Target, the shared RNA polymerase subunit RPABC3 from Basidiomycota: MAAAGILFDDLFTIRELDKGGPKFDRVSRLEAHSDNHDMNVTLDFHNELFPIQDKEKFSLALASDLNVDPTGQKDALDLSRLPSGTLADEWEYVMYGKVYKFDEGTQEKVKVYISFGGLLMCLEGNYRHISQITVGSEIYSLMRKS

Starting design, a 68-residue minibinder: GYTLRELQKMMLPYGMSRKQKEKLQEKVKELPEEDQKIFFEFIEYLNKAVSNGKFPGEELLEEFLSQQ

The two are predicted to dock like this:
């Protein structure tokens, strides 16, 4: 049920947060390593919307669909009144993006690059764990603290 | 506090959980009333653009600002 549309899912531990100091106000860059699939992720995120610290854990899922029609948002003036029960409501931090590069190097270390309105993700690891992700596709990142 | 421009940039990733929406709403209410109106006009602009197949990125914000 929740697996429909889920392209990738793992638990990550943050190894570095804002290495070299923050480059932008309100945006942080994390580097993390996953527990199950031996993946590395580098991710830009809005730190006030997802206040997480170095060495903390978070779940990351990549999904092709949230069962929410973005064009169906009718009343932006009261954002808290949107319907409950969508996949997004099970998560703490959600971003909509597009896959813009897939570097296939060796099968053991491929990299996928995703832009979420200018915030960048690089997910790196074995091809078999991210083989469903294709360049040009639209994708949601879903994150919650563990 | 957050500026109008910062809050507009926070909307560019577009997808939002209920928790994100609640936090963003609190920050929008801290803006001057004139800026709150512009913020919600931007949200409408963003929704229309995405419904027409445009990707919500910095370019789209620049388009909106050029029309102000």
């Amino acid at each position: 049920m929740a697996a429909a549309g889920i392209l990738f899912d793992d638990l990550f531990t943050i190894r570095e947060l804002d290495k070299g100091g923050p480059k932008f106000d309100r945006v942080s860059r994390l580097e993390a390593h996953s527990d199950n699939h031996d993946m590395n992720v580098t991710l830009d995120f809005h730190n006030e919307l997802f206040p997480i610290q170095d060495k903390e854990k978070f779940s990351l899922a990549l999904a092709s669909d949230l069962n929410v029609d973005p064009t169906g948002q009718k009343d932006a003036l009261d954002l808290s009144r949107l319907p409950s029960g969508t996949l997004a409501d099970e998560w703490e931090y959600v971003m909509y993006g597009k896959v813009y590069k897939f570097d296939e190097g060796t099968q053991e270390k491929v990299k996928v690059y995703i832009s979420f309105g200018g915030l960048l993700m690089c997910l790196e690891g074995n091809y078999r764990h991210i083989s469903q992700i294709t360049v040009g596709s639209e994708i949601y990142s879903l994150m919650r603290k563990s | 506090g957050y500026t109008l421009r910062e809050l507009q940039k926070m909307m560019l990733p577009y997808g939002m959980s209920r928790k994100q929406k609640e936090k963003l709403q609190e920050k929008v209410k801290e803006l001057p009333e004139e800026d709150q109106k512009i913020f919600f006009e931007f949200i409408e602009y963003l929704n229309k653009a995405v419904s027409n197949g445009k990707f919500p990125g910095e370019e789209l914000l620049e388009e909106f600002l050029s029309q102000q």

The binder lay against the target strand containing V94, M95 and Y96. On the target, this strand was flanked by H46, E48 and L49 and by a loop carrying L79 and L82. All structures and changes in binding described here came from computation, not experiment.

The R18P variant was predicted to bind far more strongly than the starting design. At the beginning of binder helix 2, R18 had formed a salt bridge with target D89, whereas proline packed against that residue. Proline suits the first turn of a helix and may have steadied the segment, since binder P13, K23 and L24 also gained contacts. This variant became the current lead.

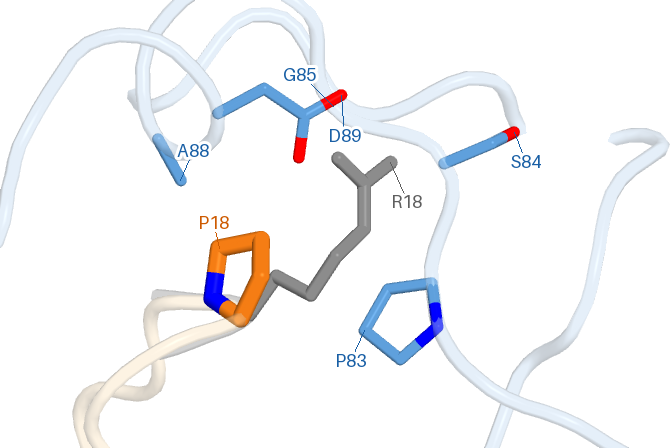
R18P near target A88 and D89, with the old side chain in gray, the new one in orange and target residues in blue. The close-ups each come from a single predicted structure, whose polar contacts are dashed; the discussion ignores those that don't recur across predictions.

With G15V, predicted affinity went up. Glycine in the binder loop after helix 1 had only grazed the target, while valine packed against target V94, Y96 and Y140. Covering this hydrophobic patch presumably outweighed two contacts lost by binder P13 and L24. The current lead now carried R18P and G15V.

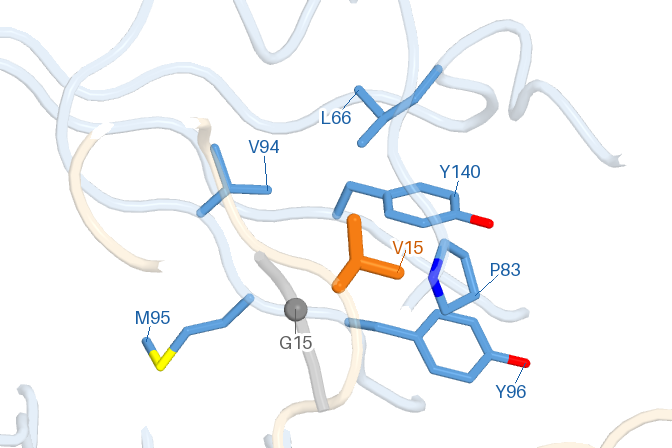
G15V with target V94, Y96 and Y140.

The S17A variant's modelled affinity stayed about level with that of the current lead. Just before helix 2, alanine kept the packing against target E92 but lost serine's hydrogen bond to its backbone. That bond apparently mattered little, or a new contact between binder M11 and target L82 offset it. S17 was retained.

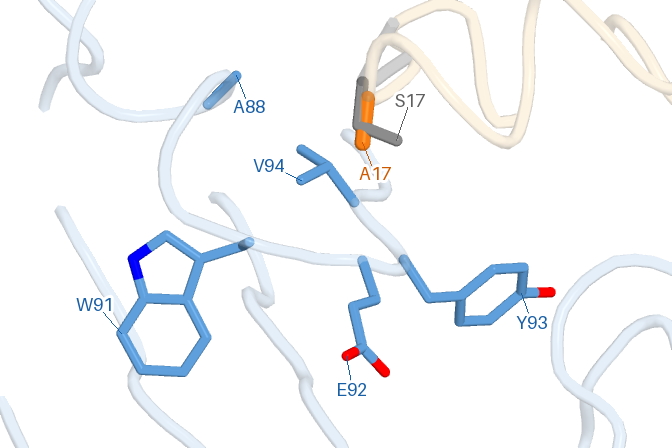
S17A beside target E92.

F39S was predicted to be neutral. In helix 3, phenylalanine had only brushed target L79, and serine made no lasting contact. The ring seemed to contribute little to the interface, and the current lead was unchanged.

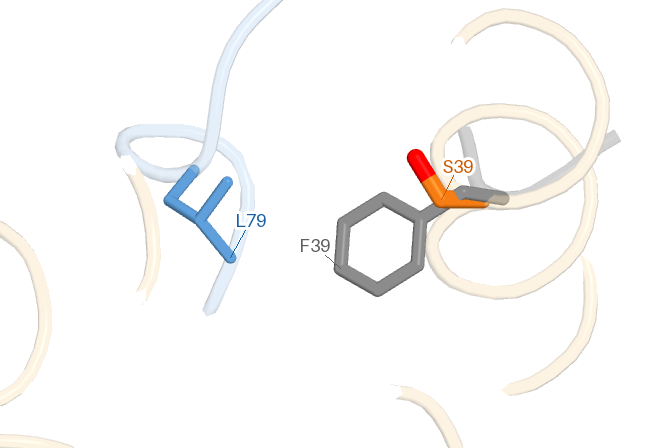
F39S and target L79.

Relative to the current lead, the Y14F variant was expected to be the weaker binder. This loop residue still packed against target Y96 and now reached target L77 as well. The result suggested a role for the tyrosine hydroxyl, although the contacts did not reveal one.

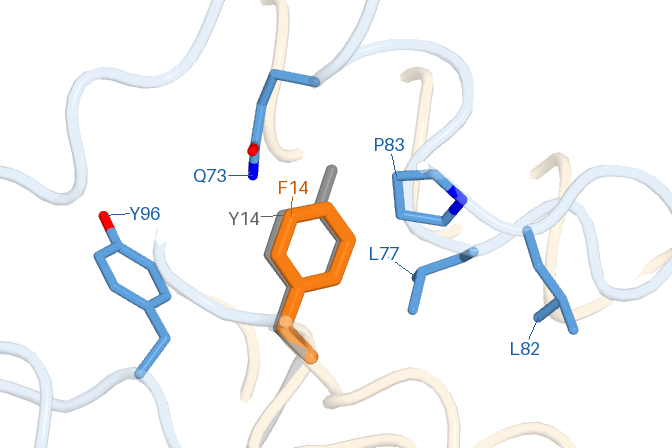
Y14F with target L77 and Y96.

Under M10R, computed affinity fell sharply. Methionine in helix 1 had packed against target H46 and L49. Arginine hydrogen-bonded to H46 and the backbone of target D25 but no longer rested on L49. The polar bonds were apparently a poor exchange for hydrophobic packing.

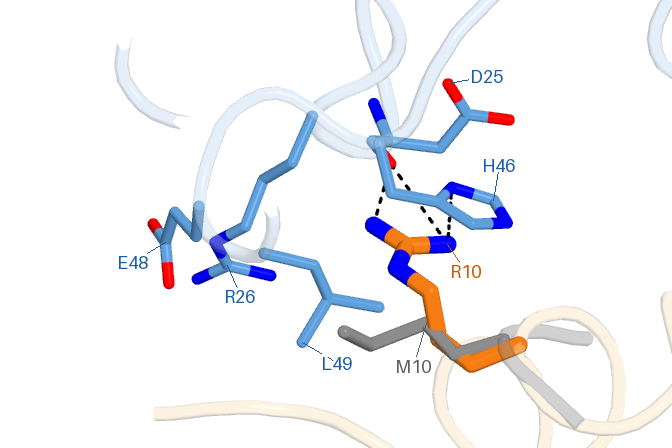
M10R with target D25, H46 and L49.

The Y14V variant's predicted affinity sank far below that of the current lead. Valine lost the packing against target Y96 and made only glancing contacts, while binder E6 came close to the like-charged target D25. A short, branched side chain seemed unable to stand in for the ring.

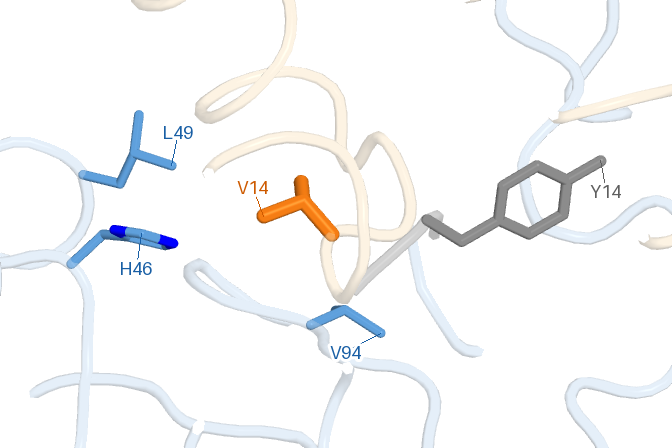
Y14V near target H46, L49 and V94, with the old binder overlaid on the new pose.

For M10F, the prediction was a loss of affinity. Phenylalanine preserved the packing against target H46 and L49 and added target R26. It cost less than arginine, consistent with a preference for nonpolar groups, but the rigid ring may have fitted less well than flexible methionine.

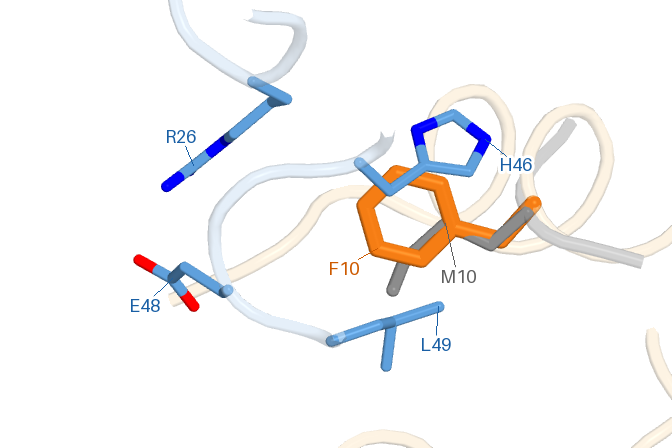
M10F with target R26, H46 and L49.

Compared with the current lead, the P13S variant was predicted to be a much weaker binder. Serine kept both the packing against target M95 and the backbone-to-backbone hydrogen bond with target Y96, and added contact with target F116. Lost contacts therefore did not explain the result. Proline may have held the loop in its binding shape while offering a better nonpolar surface.

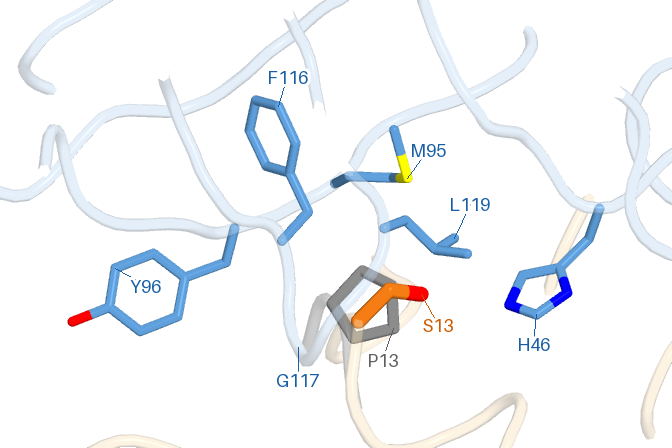
P13S with target M95, Y96 and F116.

With Q20R, predicted affinity dropped steeply. Glutamine in helix 2 had packed against target Y93 and V94 and hydrogen-bonded to the V94 backbone. Arginine lay against target L49 instead, and binder V15 also shifted to L49, leaving its hydrophobic patch. The longer, charged side chain seemed to dislodge the loop, a cost that new contacts by binder M10 and P13 did not offset.

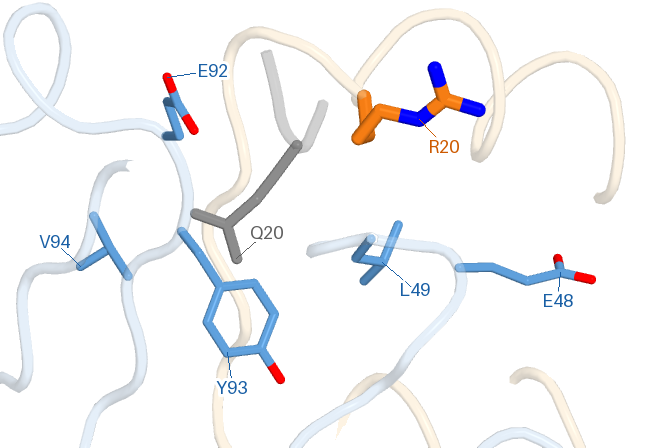
Q20R with target L49, Y93 and V94.

The affinity of the N47T variant was predicted to lie far below that of the current lead. Asparagine in helix 3 had no stable target contact, and threonine only grazed target L82. Elsewhere, binder M11 met L82 and binder E6 approached target D25. These small changes did not readily explain the loss, though β-branched threonine is poorly suited to helices and may have disturbed the fold.

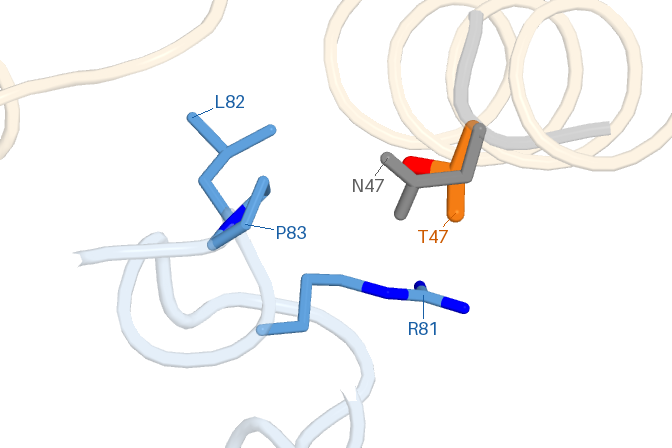
N47T near target L82.

F55Q came out neutral in the prediction. Phenylalanine in the loop after helix 3 had packed against target Y96, G97 and K98. Glutamine lost G97 but kept the other two and hydrogen-bonded to Y96, which may have compensated. F55 remained in the current lead.

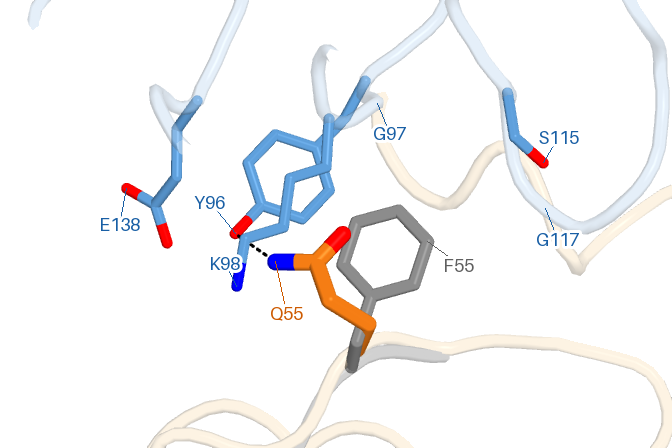
F55Q with target Y96, G97 and K98.

The V15M variant was predicted to bind less tightly than the current lead. Methionine still packed against target Y96 and Y140 but traded target V94 for L66. Together with the earlier gain over glycine, this suggested that the patch suited a compact hydrophobic side chain.

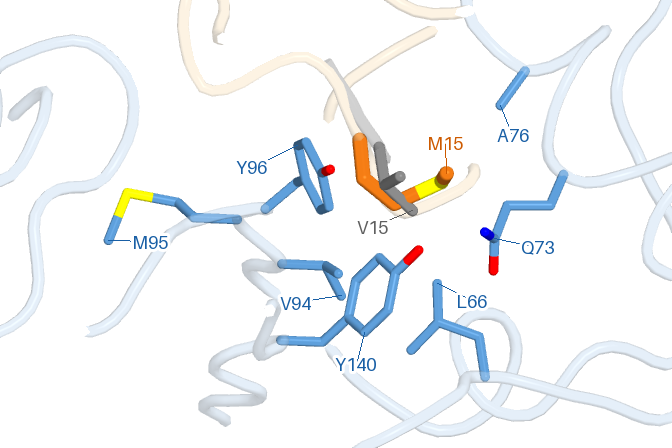
V15M with target L66, V94, Y96 and Y140.

Under K27V, modelled affinity went down. Lysine in helix 2 had packed against target E48 and formed a salt bridge with it, whereas valine made no persistent contact. Binder K23 also lost its hydrogen bond to the E48 backbone. Losing both links to this acidic residue was the likely cause.

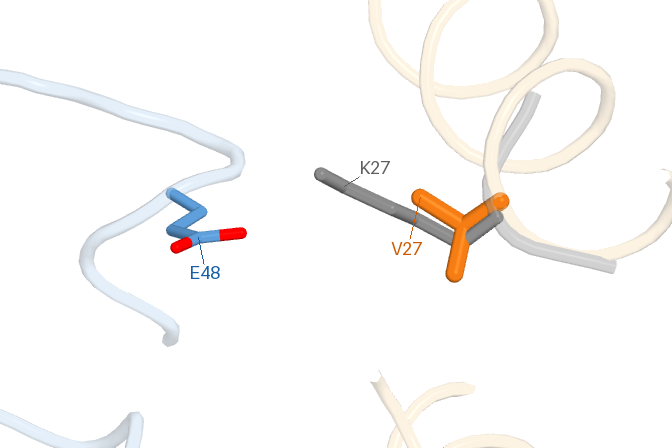
K27V and target E48.

The Y14M variant's expected affinity fell well below that of the current lead. Like phenylalanine, methionine packed against target L77 and Y96. Although binder P13 and M16 gained contacts, binder V15 left target V94, Y96 and Y140 for L49. Both nonaromatic replacements fared worse than phenylalanine, suggesting that a ring at position 14 helped to seat the loop.

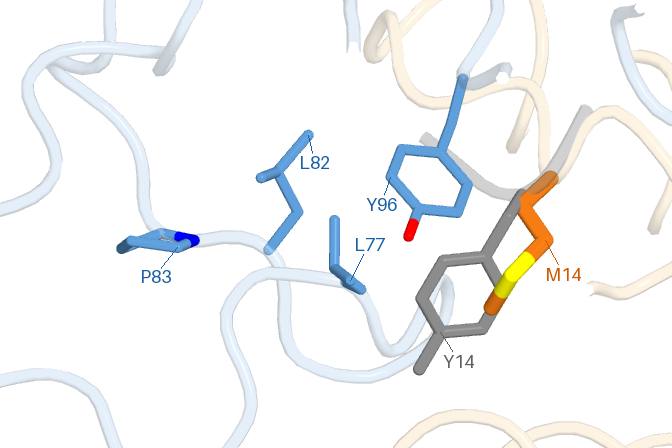
Y14M with target L77 and Y96.

For K21Q, the computed outcome was weaker binding. Lysine in helix 2 had packed against target L79 and L82, while glutamine only skimmed target S80 and L82. No salt bridge was involved, so lysine's long aliphatic stem was probably what mattered.

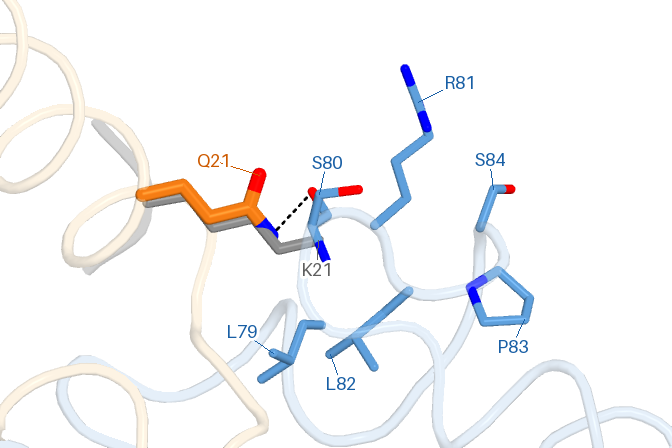
K21Q with target L79, S80 and L82.

The best design overall carried R18P and G15V. It had a confidently modelled interface and was predicted to bind far more strongly than the starting design.

Final sequence: GYTLRELQKMMLPYVMSPKQKEKLQEKVKELPEEDQKIFFEFIEYLNKAVSNGKFPGEELLEEFLSQQ

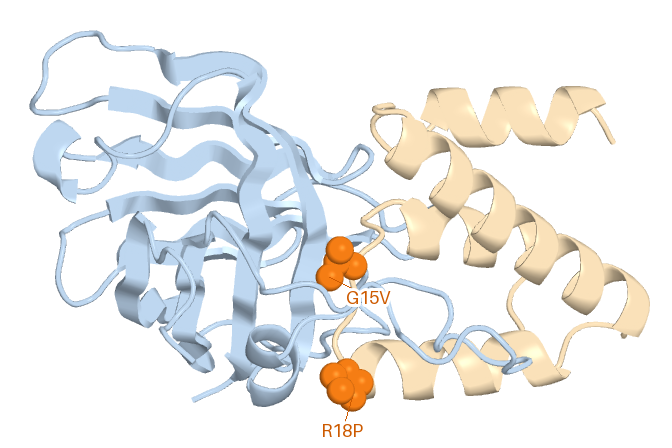
The final complex, with the target in pale blue, the binder in pale orange and the side chains that differ from the start as orange spheres.

Overall, the predictions favored a well-shaped binder loop against the target's V94–Y96 strand, with proline at 13, tyrosine at 14 and compact valine at 15. Around this loop, they favored flexible, nonpolar methionine at binder position 10 and proline opening helix 2 at 18. Along that helix, the preferred residues were Q20 to bond with the target V94 backbone, K21 to lie on target L79 and L82, and K27 to pair with target E48. Binder positions 17, 39 and 55 each tolerated the one mutation tested. The predictions argued most strongly against arginine at 10 or 20, serine at 13, nonaromatic residues at 14 and threonine at 47.